# Mutations in a nanobody modelled against a YolD-like protein

The starting design is a 126-residue nanobody (VHH) that lies along a strand of its target, a YolD-like family protein from Paenibacillaceae, mainly through its CDR3 loop. All structures and binding effects described here are computed, and none has been measured. Residues are numbered sequentially along each chain, not by an antibody scheme.

Target sequence, possibly one domain of the protein: MEELGNQLFEAREEGAEIFLTVWGMDEQVRGRISNMDPRTRLVHVECDGDTLKVPYLDIMNVESPRD

Starting nanobody: QVQLQESGGGLVQAGGSLRLSCAASGGSISRYRMAWFRQAPGKAREFAAGISWDGDITDYEDSVKGRFTISRDNAKNTMYLQMNSLKPEDTAVYYCAAVWTALSSILARDDEYDYWGKGTQVTVSS

Predicted starting complex, target first:
Amino acid sequence: MEELGNQLFEAREEGAEIFLTVWGMDEQVRGRISNMDPRTRLVHVECDGDTLKVPYLDIMNVESPRD
Amino acid sequence: QVQLQESGGGLVQAGGSLRLSCAASGGSISRYRMAWFRQAPGKAREFAAGISWDGDITDYEDSVKGRFTISRDNAKNTMYLQMNSLKPEDTAVYYCAAVWTALSSILARDDEYDYWGKGTQVTVSS
Repeated sequence: MEELGNQLFEAREEGAEIFLTVWGMDEQVRGRISNMDPRTRLVHVECDGDTLKVPYLDIMNVESPRD
Repeated sequence: QVQLQESGGGLVQAGGSLRLSCAASGGSISRYRMAWFRQAPGKAREFAAGISWDGDITDYEDSVKGRFTISRDNAKNTMYLQMNSLKPEDTAVYYCAAVWTALSSILARDDEYDYWGKGTQVTVSS
């Protein structure tokens, strides 16, 4: 939805570390968004010195680490 | 960073079999979707087989279905490609590839993979 999409866009623009809740994953993903690719609909998350590619539609929630 | 190295390639007669291995170092493969790609002389590198992180989902290019079997052993940090009933058109350099993704489907495009081996040559003679 637009609210979640706006949160992701802002987090990327700020270089903010975030927690993502992703459908089908047991644990939240903690990282920074490096790319939001509209053609593939994948969000690239930098985590643990690696890159995780997450389908935009599978992102259920985004949070700050301290809240 | 995971580093991938293929082995098991070689020269084989048509109808024969080979088993390729893709050994990983510098990290565990247990989080990655993995695949075998191949590049025949004068052609683009193309998807041959793919496998999910836990091995439960596999997919194959139509021309290799029923002849090739992809598998993985996460405890040994290794992926395999069993190639049976080999044909001259299977002649190619075979590459293993890996990516960390939350996608549920097998990825068939080479630009979707982040880690690559250096390749191993398979030559199938008539």

In CDR3, binder Trp100 and Ala102 form backbone hydrogen bonds with target Lys53, while Val99, Thr101 and Asp114 also engage that lysine. Binder Leu103 rests against target Leu42 and Pro55. Nearby, target Asp50 is met by binder Arg31 and Tyr32 of CDR1 and Tyr115 of CDR3, and the framework residue Gln1 hydrogen-bonds to the backbone of target Gly49.

Each variant is compared with the baseline, meaning the best design up to that point, which is initially the starting design. All mutations are in the binder.

## Trp100→Arg

Predicted affinity after Trp100→Arg stands far below that of the baseline. The CDR3 tryptophan lies against target Cys47, Asp50, Thr51 and Leu52, with its backbone bonded to target Lys53. The variant has no reliably placed complex, so the arginine's contacts are unknown. Although arginine could in principle pair with target Asp50, its flexible, charged side chain is probably a poor substitute for a broad, rigid ring on this partly nonpolar surface.

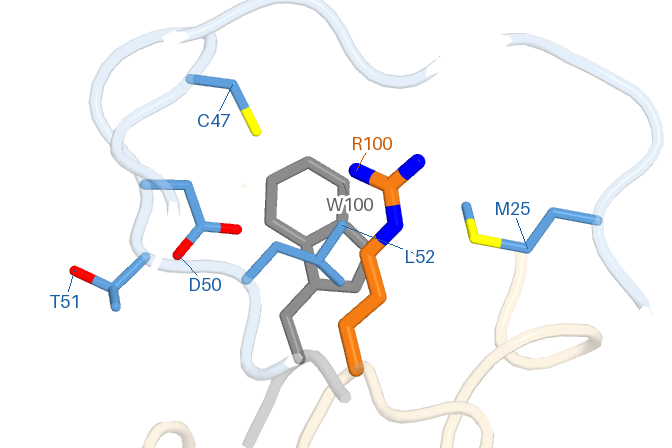
Trp100→Arg beside target Met25, Cys47, Asp50, Thr51 and Leu52, with the old side chain in gray, the new one in orange and target residues in blue. Throughout, dashed lines are the polar contacts of just the one model drawn; only those that persist from model to model count as bonds in the text.

## Asp114→Tyr

For the binder carrying Asp114→Tyr, the modelled association with the target is strongly disfavored relative to the baseline. Asp114, in CDR3, forms a salt bridge with target Lys53, and the position of the mutated binder on the target is uncertain. Tyrosine removes the negative charge and adds bulk beside the lysine, either of which could account for the loss.

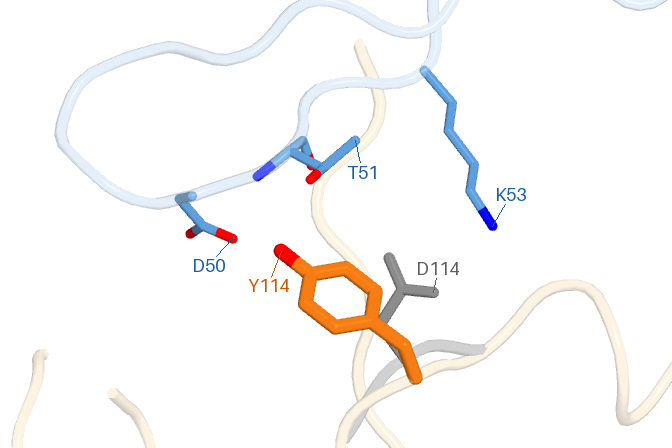
Asp114→Tyr, with the variant laid onto the earlier design's pose, near target Asp50, Thr51 and Lys53.

## Arg31→Gly

The sequence containing Arg31→Gly is predicted to bind the target much more loosely. Arg31 supplies a salt bridge from CDR1 to target Asp50, and no dependable binding arrangement emerges without it. Glycine has no side chain to offer the carboxylate and may also make the loop more flexible.

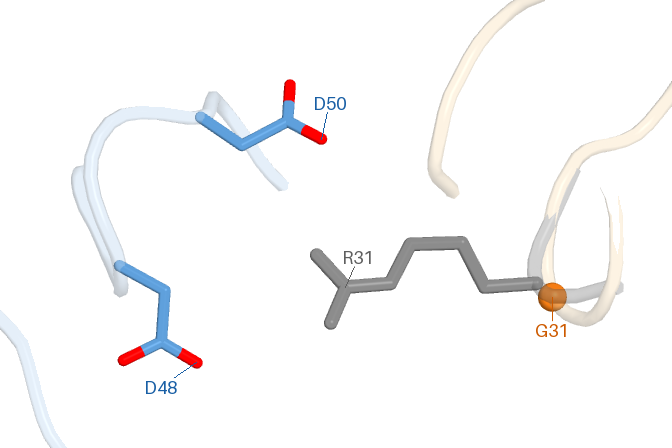
Arg31→Gly, superposed on the earlier design's pose, near target Asp48 and Asp50.

## Tyr115→Val

Computed affinity after Tyr115→Val falls well below that of the baseline. This CDR3 tyrosine hydrogen-bonds to target Asp50, whereas the variant cannot be positioned with confidence. Valine is short and has no hydroxyl, so it presumably cannot take over that role. Together with the Arg31 result, this suggests that target Asp50 depends on polar partners from more than one loop.

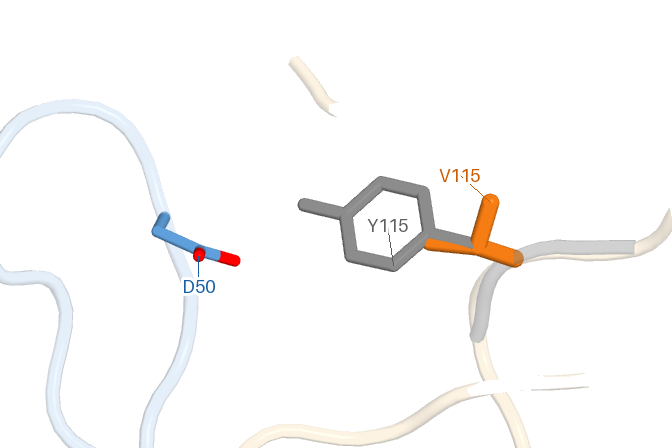
Tyr115→Val, laid onto the earlier design's pose, near target Asp50.

## Trp100→Phe

With Trp100→Phe, the predicted association is heavily disfavored relative to the baseline. The tryptophan's packing over target Cys47, Asp50, Thr51 and Leu52 gives way to a complex too uncertain to interpret. Phenylalanine is aromatic but has a smaller face and no ring NH. Since it fails as arginine does, the site appears to need the particular size and shape of the indole. The starting design remains the baseline.

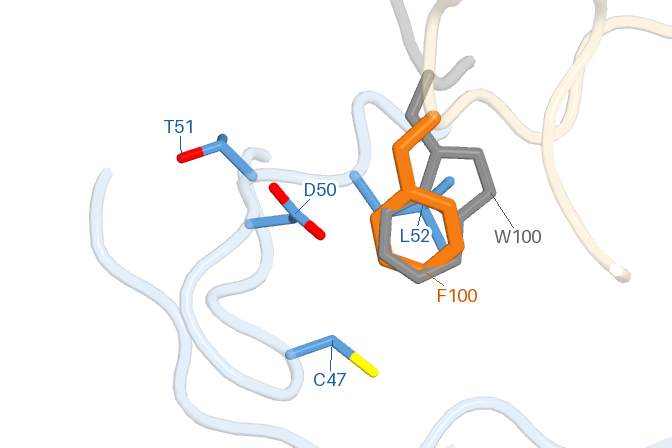
Trp100→Phe beside target Cys47, Asp50, Thr51 and Leu52.

## Ala102→Leu

The sequence containing Ala102→Leu is predicted to bind the target more tightly. The CDR3 alanine touches target Val54 and shares a backbone hydrogen bond with target Lys53. Leucine keeps these interactions and reaches farther, to target Met25 and Leu52. The gain probably comes from covering a hydrophobic patch that a methyl group leaves largely open. This variant becomes the baseline.

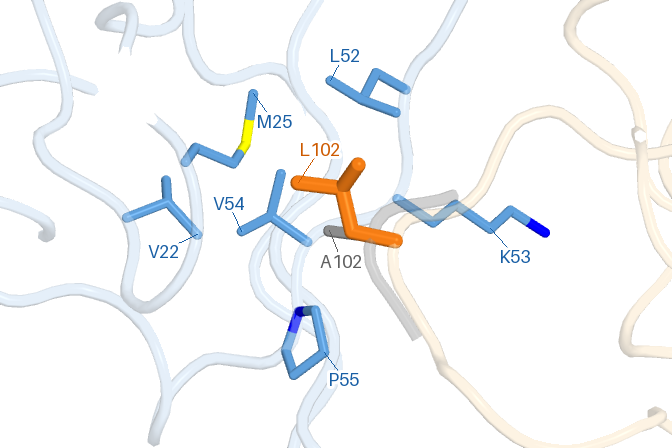
Ala102→Leu among target Val22, Met25, Leu52, Lys53, Val54 and Pro55.

## Glu112→Asp

Modelled affinity after Glu112→Asp stands above that of the baseline. The CDR3 glutamate only grazes target Lys53. Aspartate forms a salt bridge with target Arg39 and a backbone hydrogen bond to that lysine, and binder Thr101 now packs against the lysine as well. The charge is unchanged, so the shorter side chain seems to place its carboxylate more usefully. Asp112 joins Leu102 in the baseline.

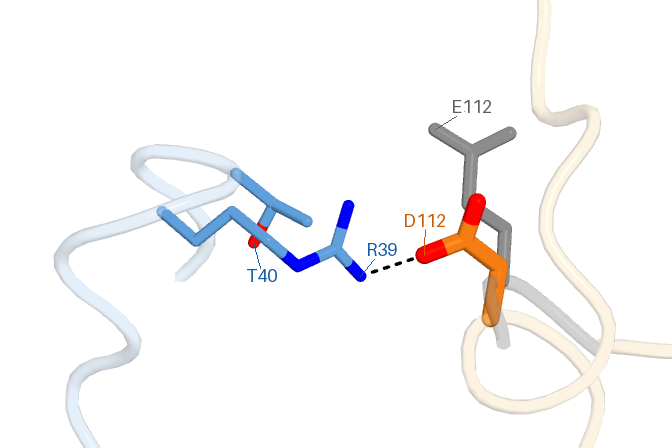
Glu112→Asp near target Arg39 and Thr40.

## Thr101→Ile

For the binder carrying Thr101→Ile, the computed association is disfavored relative to the baseline. Thr101, in CDR3, lies against target Lys53 and hydrogen-bonds to its backbone. Isoleucine retains the packing and reaches target Leu42, but loses the hydrogen bond. Elsewhere, binder Leu103 loses contact with target Leu42, and binder Arg31 gains a salt bridge with target Asp48. The new contacts apparently do not repay the loss of the hydroxyl and the disturbance to the neighboring leucine, and threonine is kept.

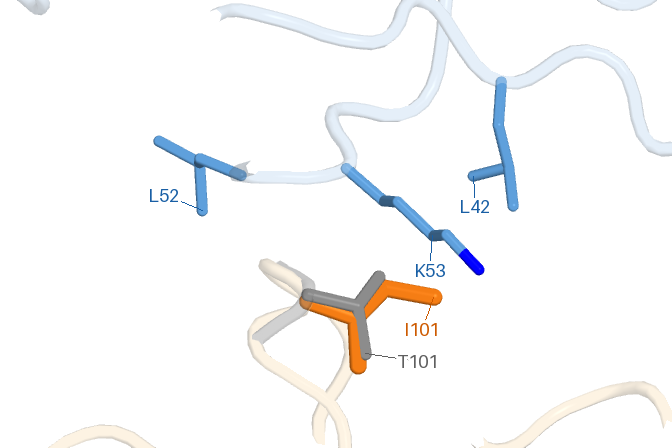
Thr101→Ile beside target Leu42, Leu52 and Lys53.

## Arg33→Gln

The sequence containing Arg33→Gln is expected to bind the target more tightly. Neither residue at this CDR1 position makes a persistent target contact. Binder Leu107 gains packing against target Leu42, while binder Leu102 loses its contacts with target Leu52 and Val54 and its backbone bond to target Lys53. These mixed changes do not explain the improvement, which may arise indirectly from loop conformation or charge. Gln33 is carried forward.

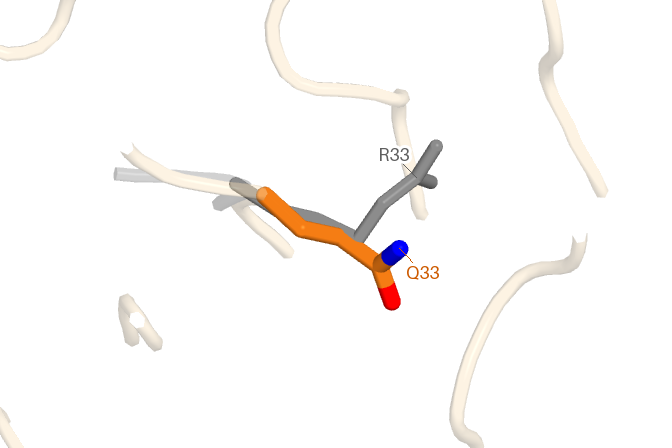
Arg33→Gln, with no target residue close enough to be drawn.

## Asp112→Gln

Predicted affinity after Asp112→Gln lies far below that of the baseline. The salt bridge with target Arg39 and the backbone hydrogen bond to target Lys53 are replaced by simple packing against target Thr40. Binder Leu102 recovers the contacts it had lost, but binder Leu103 and Leu107 both part from target Leu42. Glutamine is neutral and about as long as the original glutamate, so the comparison suggests that this position is best served by a side chain that is both short and acidic. Asp112 stays.

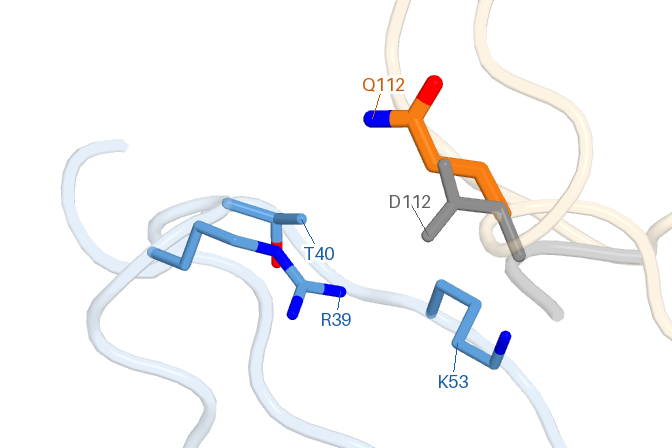
Asp112→Gln near target Arg39, Thr40 and Lys53.

## Val99→Asp

With Val99→Asp, the modelled association is strongly disfavored relative to the baseline. Val99, in CDR3, packs against target Lys53, and the variant settles into no trustworthy pose. An acid beside a lysine might seem attractive, but much of a lysine side chain is hydrocarbon, and binder Asp114 already pairs with its charge. Aspartate probably trades a nonpolar contact for a carboxylate that is costly to bury.

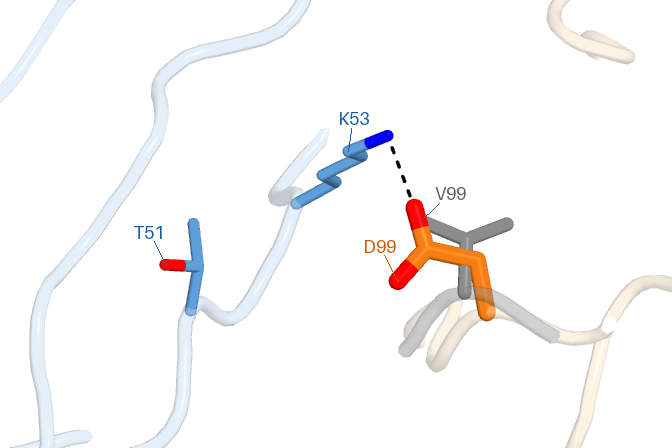
Val99→Asp beside target Thr51 and Lys53.

## Trp100→Asp

The sequence containing Trp100→Asp is predicted to bind far more loosely. The tryptophan spans target Cys47, Asp50, Thr51 and Leu52, while the aspartate's contacts cannot be assigned reliably. A small acid would leave this surface uncovered and could repel target Asp50. Because basic and smaller aromatic replacements also fail, loss of the indole's fit is the likelier common cause.

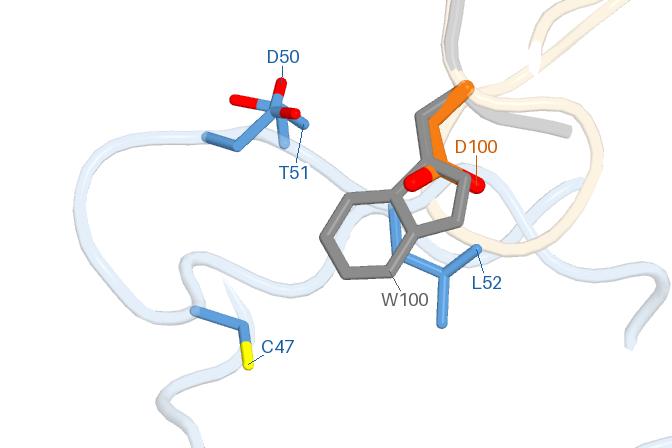
Trp100→Asp, superposed on the earlier design's pose, near target Cys47, Asp50, Thr51 and Leu52.

## Tyr32→His

Computed affinity after Tyr32→His is about level with that of the baseline. The CDR1 tyrosine hydrogen-bonds to target Asp50, whereas the shorter histidine makes no lasting contact. This bond therefore seems dispensable, perhaps because binder Arg31 and Tyr115 still serve the same carboxylate. With no gain from the change, Tyr32 is retained.

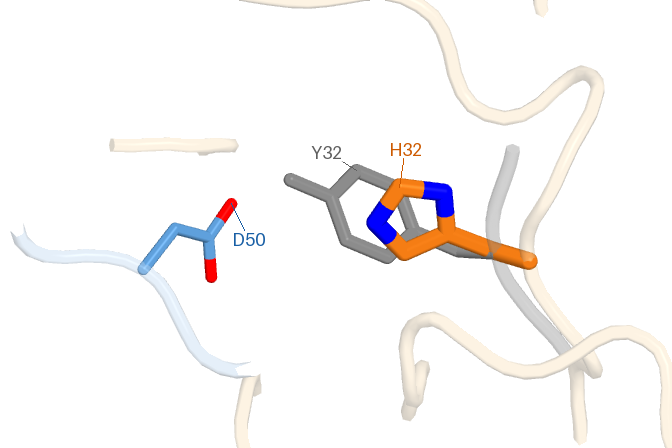
Tyr32→His near target Asp50.

## Trp53→Lys

For the binder carrying Trp53→Lys, the predicted association is favored over the baseline. Binder position 53 lies in CDR2 and has no stable target contact with either side chain. In the variant, however, binder Leu102 regains its packing on target Leu52 and Val54 and its backbone bond to target Lys53. An indirect improvement in the seating of CDR3 is plausible, although the same contacts return in the poorly performing Asp112→Gln variant and so do not guarantee a gain. The mutation enters the baseline.

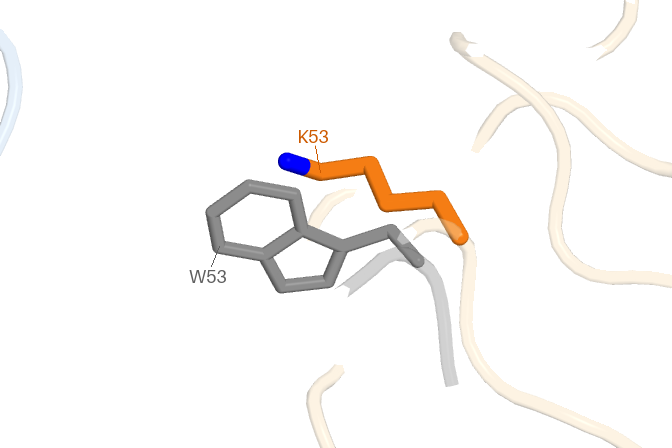
Binder Trp53→Lys, with no target residue near enough to be shown.

## Leu102→Tyr

The sequence containing Leu102→Tyr is expected to bind much more loosely. Tyrosine preserves the leucine's contacts with target Met25 and Leu52 and the backbone bond to target Lys53, but no longer touches target Val54. That difference is modest for so large an effect. With leucine outperforming both alanine and tyrosine, the patch appears to suit a medium-sized aliphatic group better than either a methyl or a long, rigid ring with a polar tip. Leu102 stays.

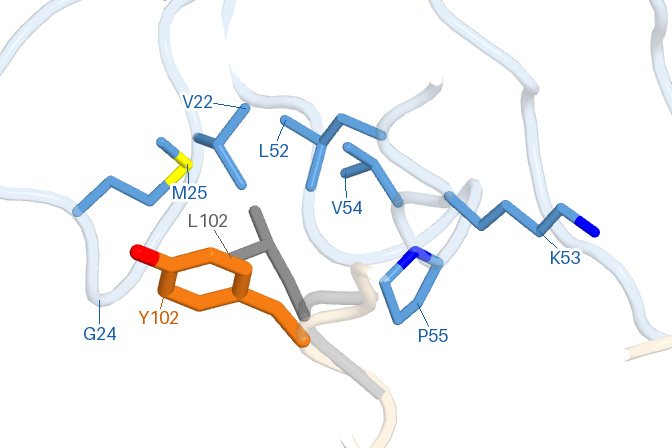
Leu102→Tyr among target Val22, Gly24, Met25, Leu52, Lys53, Val54 and Pro55.

## Leu103→Trp

Modelled affinity after Leu103→Trp stands below that of the baseline. Tryptophan keeps this CDR3 position against target Leu42 and Pro55 and extends to target Arg41, but binder Asp112 loses its salt bridge with target Arg39. The larger ring may shift the loop enough to exchange a valuable charge pair for less useful packing. The mutation is not adopted.

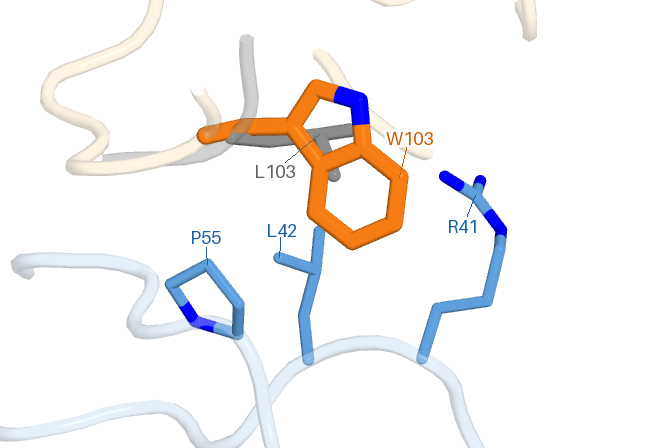
Leu103→Trp beside target Arg41, Leu42 and Pro55.

## Leu103→Met

With Leu103→Met, the computed association is roughly on par with the baseline. Methionine maintains the contact with target Leu42 but gives up the one with target Pro55. Set beside the tryptophan result, this suggests that a nonpolar side chain of about leucine's size suffices, and that touching the proline is not essential. Leu103 is retained.

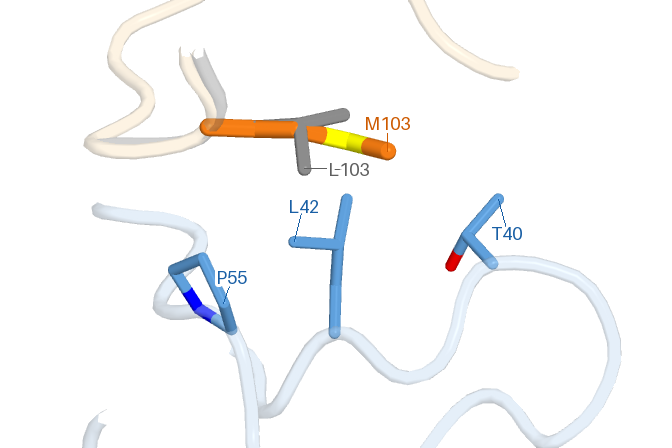
Leu103→Met near target Thr40, Leu42 and Pro55.

## Arg109→Phe

The sequence containing Arg109→Phe is predicted to bind with essentially unchanged tightness. Arg109, in CDR3, lies against target Arg39, bringing like charges together. Phenylalanine keeps the packing without the repulsion, but binder Asp111 loses its salt bridge with the same target arginine. These effects may cancel, and the baseline keeps Arg109.

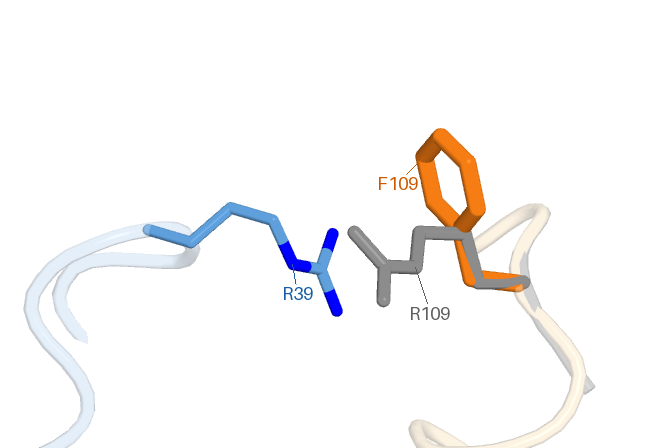
Arg109→Phe beside target Arg39.

## The final design

The best design combines Arg33→Gln, Trp53→Lys, Ala102→Leu and Glu112→Asp. Its interface is modelled with confidence, and its predicted binding is much stronger than that of the starting design.

Final nanobody: QVQLQESGGGLVQAGGSLRLSCAASGGSISRYQMAWFRQAPGKAREFAAGISKDGDITDYEDSVKGRFTISRDNAKNTMYLQMNSLKPEDTAVYYCAAVWTLLSSILARDDDYDYWGKGTQVTVSS

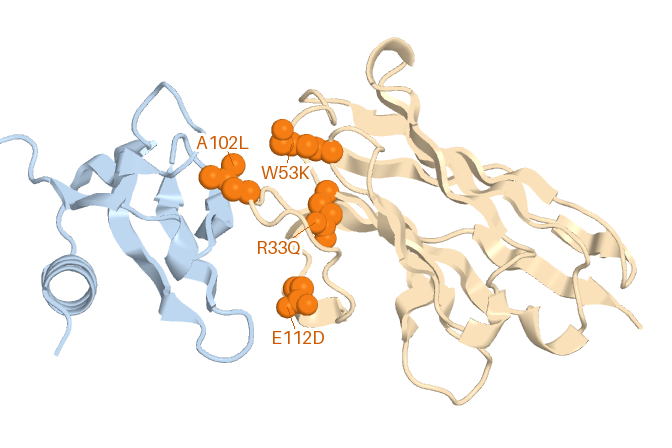
The whole final complex, with the target in pale blue, the binder in pale orange and the side chains that differ from the start as orange spheres.

## What the predictions favor for this target

The predictions favor a CDR3 that follows the target strand from Asp50 to Pro55 and hydrogen-bonds to the backbone of target Lys53. On the binder, this calls for nonpolar valine at 99, tryptophan at 100 and the hydroxyl of threonine at 101. Leucine at 102 covers target Met25, Leu52 and Val54, while leucine or methionine at 103 meets target Leu42.

Around this core, the favored partners are binder Arg31 and Tyr115 for target Asp50, binder Asp114 for target Lys53, and the short, acidic binder Asp112 for target Arg39. Binder positions 32 and 109 tolerate the replacements tried. Glutamine at binder position 33 and lysine at 53 improve predicted binding without steady contact, so residues outside the interface also deserve attention.

The models argue against replacing binder Trp100, even with phenylalanine, and against an acid at 99, isoleucine at 101 or large aromatic rings at 102 and 103. They also disfavor removing the charged or hydrogen-bonding groups at binder positions 31, 112, 114 and 115. Added bulk is favored where it fits the hydrophobic patch and leaves these polar pairings intact.